# Tuning a nanobody against a family 2 glycosyltransferase

The starting design is a nanobody (VHH) modelled against a glycosyltransferase family 2 protein from Erysipelotrichaceae, or possibly one domain of it. Every complex here is computed, and every effect on binding is judged from those models without measurement.

Target: MALSESGVSVLIPAYNAADYIDKTLQSVIDQQYDDYEIVIVDDGSSDTTIRVIESWKKRYPQKFIIKTQKNSGVSATRNTLLSLARKKYFTFLDSDDYLDN

Starting nanobody: QVQLQESGGGLVQPGGSLRLSCAASGSISSIDQMGWYRQAPGKQREPVAISLSEDRTAYAEPVKGRFTISRDNAQNKVYLQMNSLKPEDTAVYYCWLLLSPGGPESWGQGTQVTVSS

Structure prediction before any mutation:
Amino acid sequence: MALSESGVSVLIPAYNAADYIDKTLQSVIDQQYDDYEIVIVDDGSSDTTIRVIESWKKRYPQKFIIKTQKNSGVSATRNTLLSLARKKYFTFLDSDDYLDN
Amino acid sequence: QVQLQESGGGLVQPGGSLRLSCAASGSISSIDQMGWYRQAPGKQREPVAISLSEDRTAYAEPVKGRFTISRDNAQNKVYLQMNSLKPEDTAVYYCWLLLSPGGPESWGQGTQVTVSS
Repeated sequence: MALSESGVSVLIPAYNAADYIDKTLQSVIDQQYDDYEIVIVDDGSSDTTIRVIESWKKRYPQKFIIKTQKNSGVSATRNTLLSLARKKYFTFLDSDDYLDN
Repeated sequence: QVQLQESGGGLVQPGGSLRLSCAASGSISSIDQMGWYRQAPGKQREPVAISLSEDRTAYAEPVKGRFTISRDNAQNKVYLQMNSLKPEDTAVYYCWLLLSPGGPESWGQGTQVTVSS
């Protein structure tokens, strides 16, 4: 897997986040900087989190990497997020938090 | 079963450099991820620099351009070169190892890095 020489991977662990993940993702998309990707790992949600995340990928297919896993806890989810990241730099963003402009 | 031993921490002035070393020993057949976390007083432990499988590396944004991770696979060692150190880099630095995806994590005892004038 080839890595970008710059840019930031925004790493988002998601679990039963259907009610609030839209605001989180909108805040990242609203950033003016384009050299980033959004990596989301769904930790086996039982609500509609997966369907929400997939609708975002349809709108921005080049920005998103999405994976679903069996519920394994936040620590395992963060390790999975790091393994999927393709940019040289990373930052974690909780699925109920957001970035300011 | 896996033991991690760090070295190289210490007290340094702002703008200075330190090099951390970590040796892994025990029952190691493969390594998926290896690297460094840190924990500042009153804060959660956070990843700093990770050597991933297939020779990929990733860095936390706050250390961009200042820290470099390197890995000696033959000796199961990982290093962290820390340049242009700032007071906000003050933390206990932990060596960390993941043998396989979804598998057990191993942690070192930690080494203190203090950046103070």

Numbering runs sequentially along each chain, without an antibody scheme. The nanobody lies along a target strand, where its Y59 and E61 form backbone hydrogen bonds with the target's K88 and F90. Binder residues P47, A58 and A60 pack on the target's F90, while Y59 and K64 pack on its Y89.

On a neighbouring target helix, N79 meets the binder's Q33, L98 and E105, and R56 reaches the helix's end. Each candidate adds one binder mutation to the current lead, initially this starting design.

## R56→S

Is R56→S positive, negative or null for predicted affinity? Strongly negative, most likely.

In CDR2, R56 packs on the target's L3 and hydrogen-bonds to the backbone of S83 and A85. Serine keeps only the L3 contact, though the binder's P47 gains packing on target L82. Helix ends expose carbonyl oxygens that suit a long, positive donor, and serine is probably too short to reach them.

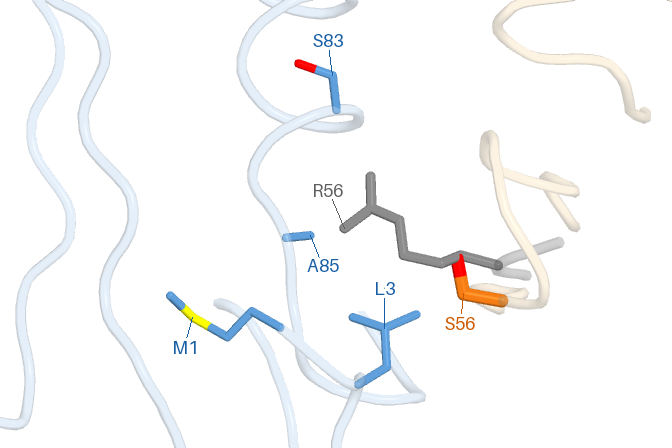
R56→S near target L3, S83 and A85, with the old side chain gray, the new one orange and target residues blue. The close-ups each come from a single predicted structure, whose polar contacts are dashed; the text goes by what most predictions agree on, which may be fewer bonds.

## Y59→W

Is the Y59→W variant predicted to bind more strongly? No, it appears weaker.

This CDR2 position keeps its backbone bonds to the target's K88 and F90 and its packing on K88 and Y89. The unchanged contacts do not explain the decline.

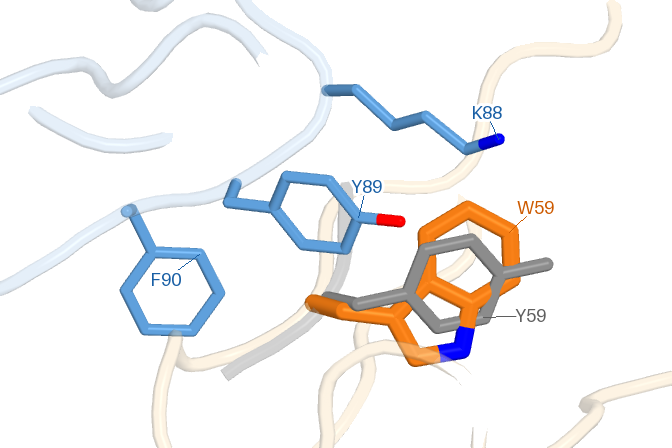
Y59→W beside target K88, Y89 and F90.

## E105→D

What happens to predicted binding with E105→D? It probably deteriorates.

E105, in CDR3, hydrogen-bonds to the target's S75 and N79. Aspartate has the same charge but is one carbon shorter, and only grazes N79. Reach seems to matter.

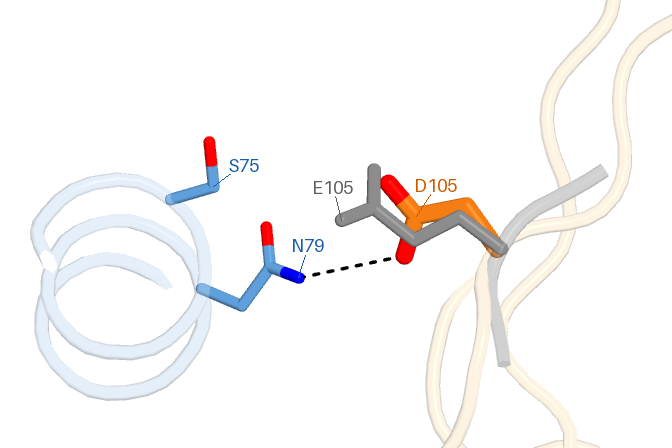
E105→D beside target S75 and N79.

## E105→W

Is the E105→W variant expected to bind less well than the current lead? Yes, far less well.

The model finds no reliable placement, so new contacts cannot be read. A bulky indole is plausibly a poor substitute for a carboxylate accepting hydrogen bonds from the target's S75 and N79.

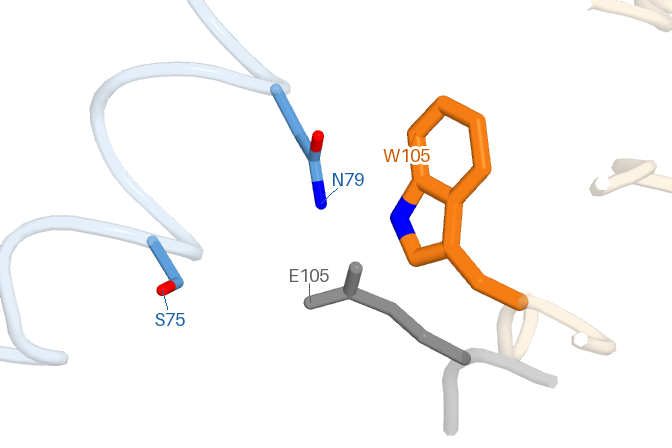
E105→W with target S75 and N79.

## R56→G

How does R56→G rate for predicted affinity? Very negative, most likely.

Glycine makes no lasting target contact, giving up both the L3 packing and the bonds to S83 and A85. As with serine, losing arginine's reach is the likely cost.

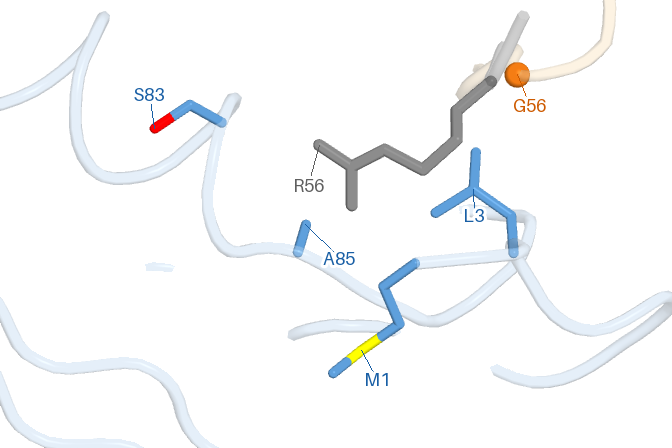
R56→G near target L3, S83 and A85.

## E105→L

Is the E105→L variant predicted to bind more strongly? No, it appears much weaker.

Again the predicted arrangement is too uncertain to interpret. Leucine is near glutamate in size but cannot hydrogen-bond to the target's S75 or N79, suggesting that polarity matters too.

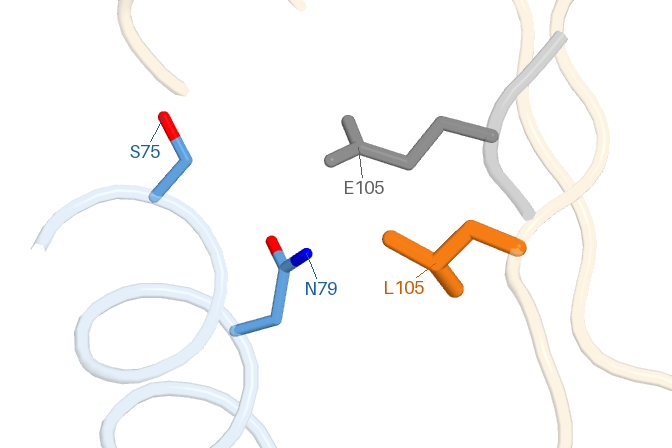
E105→L with target S75 and N79.

## L52→K

What does L52→K do to modelled binding? It probably improves it.

L52, in CDR2, only brushes the target's L82 and S83. Lysine hydrogen-bonds to the backbone of L82 and A85, its positive tip presumably suiting the carbonyls at the helix end. The binder's Q33 also gains packing on target S83, and P47 on target L82. This candidate becomes the current lead, and K52 is carried forward.

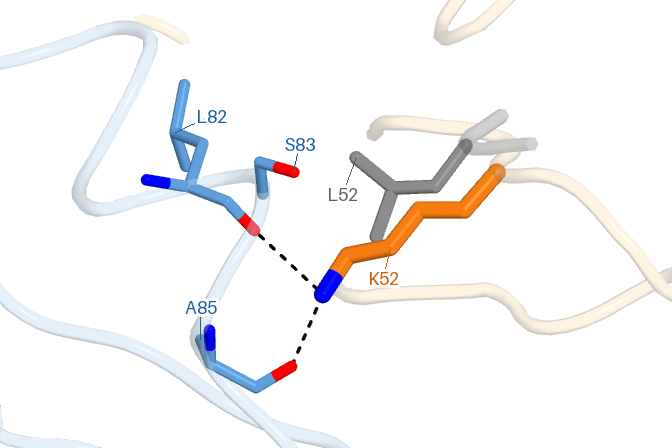
L52→K beside target L82, S83 and A85.

## T57→L

Is the T57→L variant expected to bind less well than the current lead? No, about as well.

Threonine and leucine at this CDR2 position both just skim the target's K88, so the added hydrophobic surface apparently finds little to cover. T57 stays.

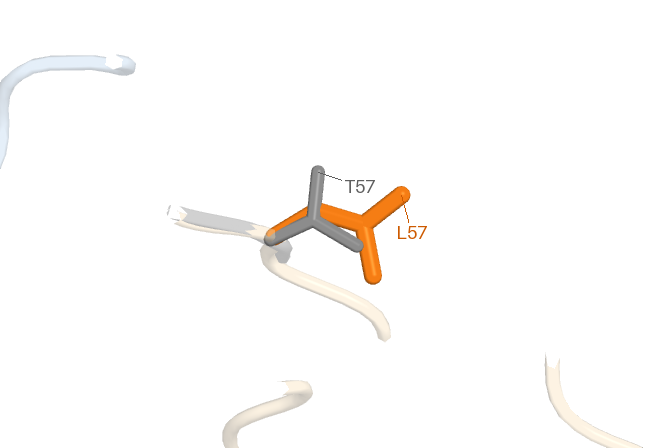
T57→L, with no target residue close enough to be drawn.

## T57→W

Is T57→W positive, negative or null for predicted affinity? Negative, most likely.

Tryptophan also scarcely meets the target's K88, while the binder's K52 gains packing on target S83. Nothing in these contacts accounts for the loss.

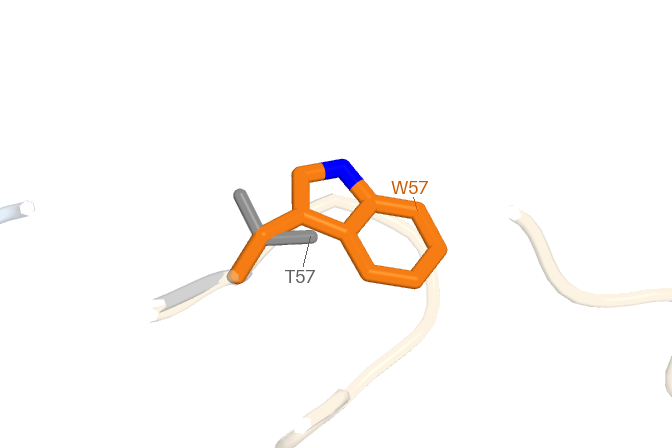
T57→W, with no target residue near enough to show.

## A58→K

Is the A58→K variant predicted to bind more strongly? No, it appears far weaker.

A58, in CDR2, packs on the target's F90. Lysine keeps that contact, packs on A85 and hydrogen-bonds to the backbone of L82 and A85, while the binder's T57 gains a bond to target K88. However, K52 loses its bonds to those same L82 and A85 sites, and Q33 loses its bond to target N79. The two lysines seem to compete for one spot, so new contacts come at the expense of existing ones.

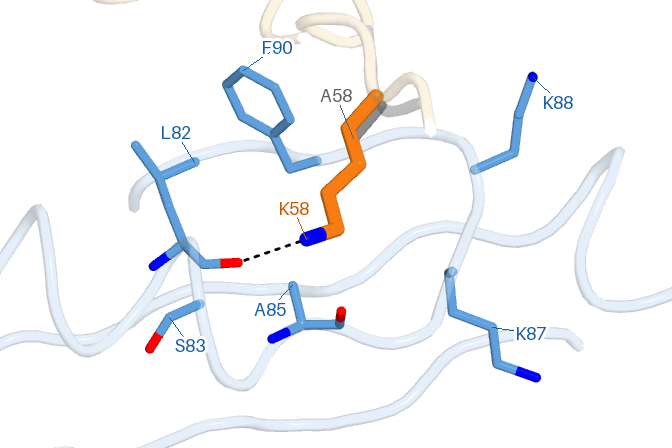
A58→K among target L82, A85, K88 and F90.

## L98→M

What happens to predicted binding with L98→M? It probably weakens.

Both side chains pack from CDR3 onto the target's N79. With methionine, the binder's Y37 gains a hydrogen bond to N79 and Q33 loses its bond to that residue's backbone. The rearrangement may be unfavorable, but the cause is unclear.

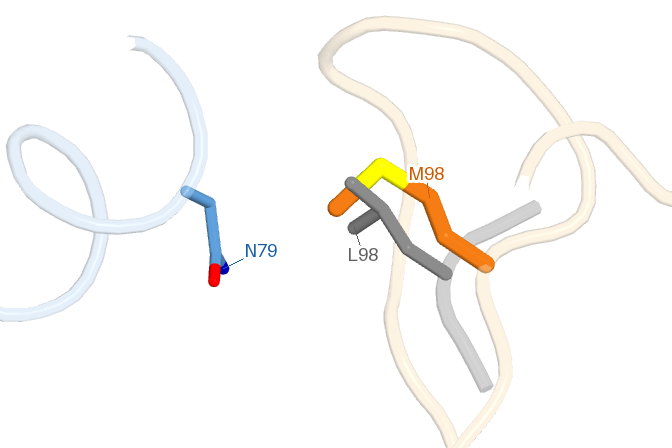
L98→M beside target N79.

## Y59→W with K52 present

Is Y59→W in this background expected to bind less well than the current lead? Yes, less well.

The backbone bonds and packing along the target's K88, Y89 and F90 again persist. The larger ring may fit awkwardly, though the contacts do not show why.

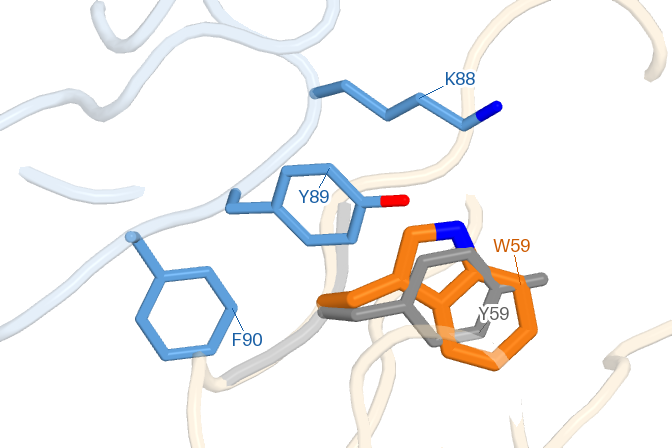
Y59→W against target K88, Y89 and F90.

## E105→I

How does E105→I rate for predicted affinity? Sharply negative, most likely.

In the current lead, E105 hydrogen-bonds to the target's N79, which isoleucine hardly touches. The binder's Q33 also loses its bond to N79 and its packing on S83. New bonds from binder Y37 and T57 to target N79 and K88, respectively, apparently cannot replace the carboxylate.

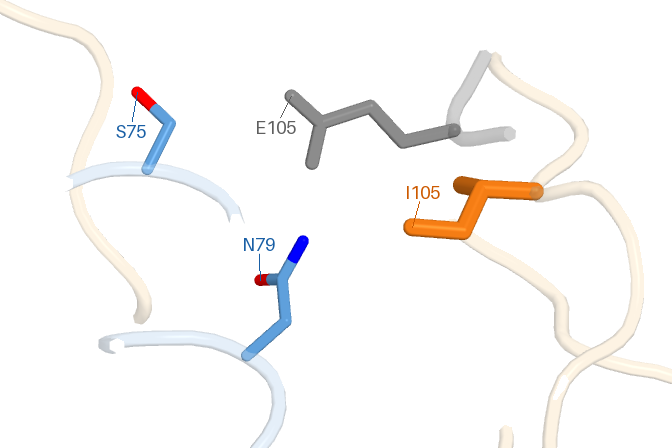
E105→I near target S75 and N79.

## Y59→F

Is the Y59→F variant predicted to bind more strongly? No, it appears comparable.

Phenylalanine keeps the backbone bonds and the packing on the target's Y89, but no longer packs on K88. That contact and tyrosine's hydroxyl both seem dispensable. Y59 stays.

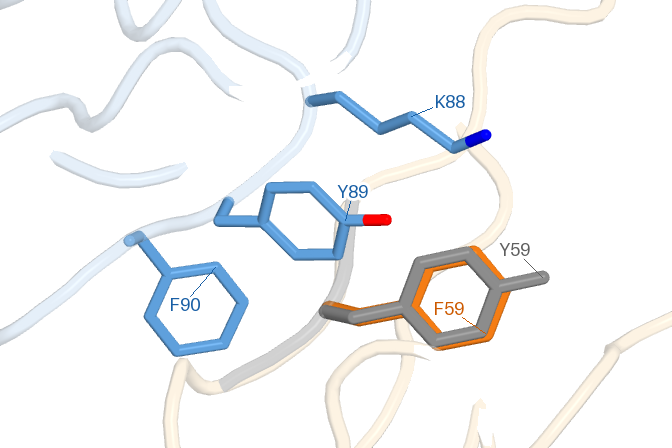
Y59→F beside target K88, Y89 and F90.

## Q33→T

What happens to modelled binding with Q33→T? It probably deteriorates.

Q33, in CDR1, hydrogen-bonds to the backbone of the target's N79 and packs on L82 and S83. Threonine holds none of these contacts, probably because it is too short. The binder's K52 adds packing and a hydrogen bond at target S83 without making up the difference.

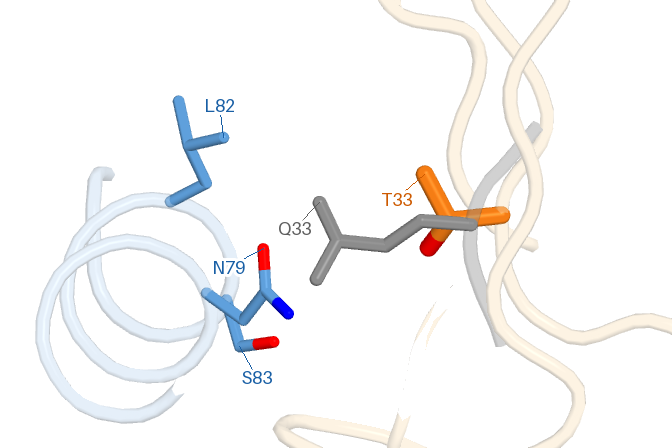
Q33→T near target N79, L82 and S83.

## Q33→M

Is the Q33→M variant expected to bind less well than the current lead? No, it is predicted to bind better.

Methionine gives up the bond to the target's N79 but keeps the packing on L82 and S83. Together with threonine, this suggests that reaching the helix matters more than hydrogen-bonding to it, and that a flexible, nonpolar chain suits L82. This candidate becomes the current lead, carrying M33 and K52.

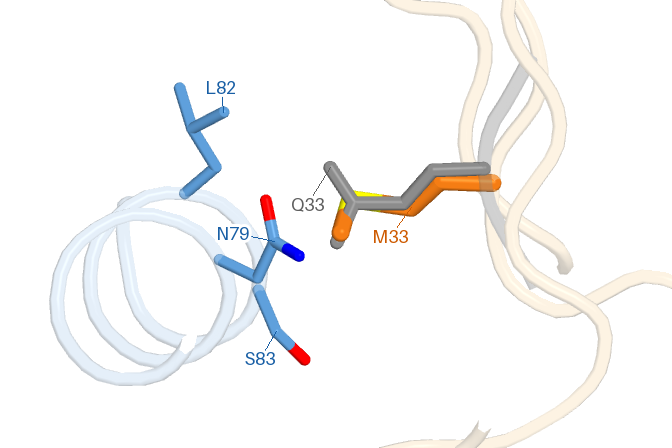
Q33→M beside target N79, L82 and S83.

## T57→L with M33 and K52 present

Is T57→L now positive, negative or null for predicted affinity? Null, most likely.

Leucine, like threonine, still only grazes the target's K88, which fits a position at the interface's edge. T57 stays.

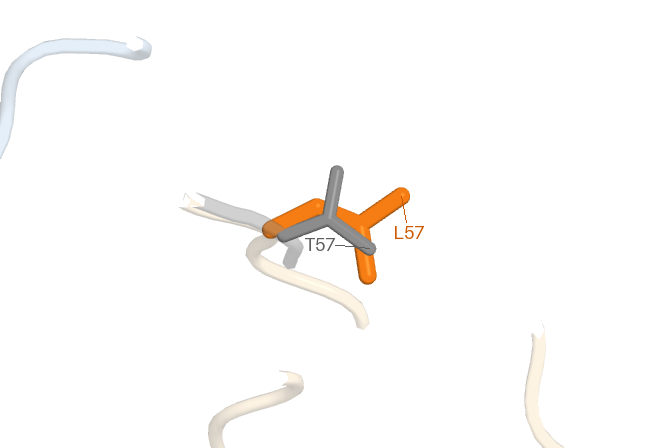
T57→L, with no target residue within drawing range.

## The resulting design

The best design overall carries L52→K and Q33→M. It is predicted to bind better than the start, with a confidently modelled interface.

Final nanobody: QVQLQESGGGLVQPGGSLRLSCAASGSISSIDMMGWYRQAPGKQREPVAISKSEDRTAYAEPVKGRFTISRDNAQNKVYLQMNSLKPEDTAVYYCWLLLSPGGPESWGQGTQVTVSS

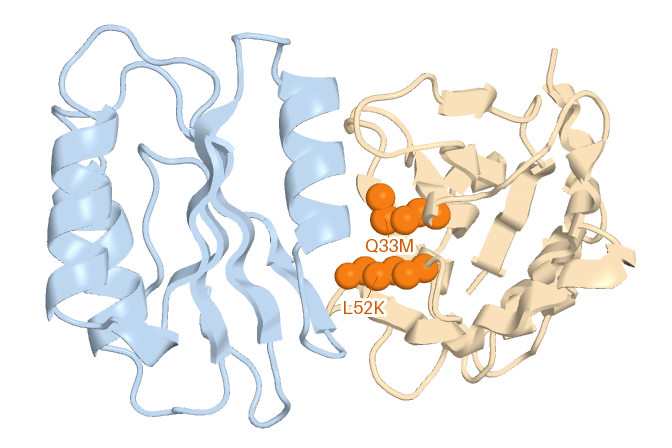
The whole final complex, with the target pale blue, the binder pale orange and side chains that differ from the start as orange spheres.

## What this target wants from a binder

Along the target's K88 to F92 stretch, the predictions favor backbone pairing through binder positions 59 and 61, with P47, A58 and A60 packed on F90 and K64 on Y89. Position 59 accepts tyrosine or phenylalanine, and 58 does better with alanine than lysine.

On the target helix, they favor a long, nonpolar methionine at binder position 33 against L82 and S83, a lysine at 52 bonding to the backbone of L82 and A85, and a full-length glutamate at 105 for N79. Arginine at 56 and leucine at 98 also beat the replacements tried, although neither is among the final model's main contacts.

The predictions disfavor short residues at binder positions 33 and 56, shorter or hydrophobic replacements at 105, tryptophan at 57 or 59, and a second lysine competing with K52 for the helix end.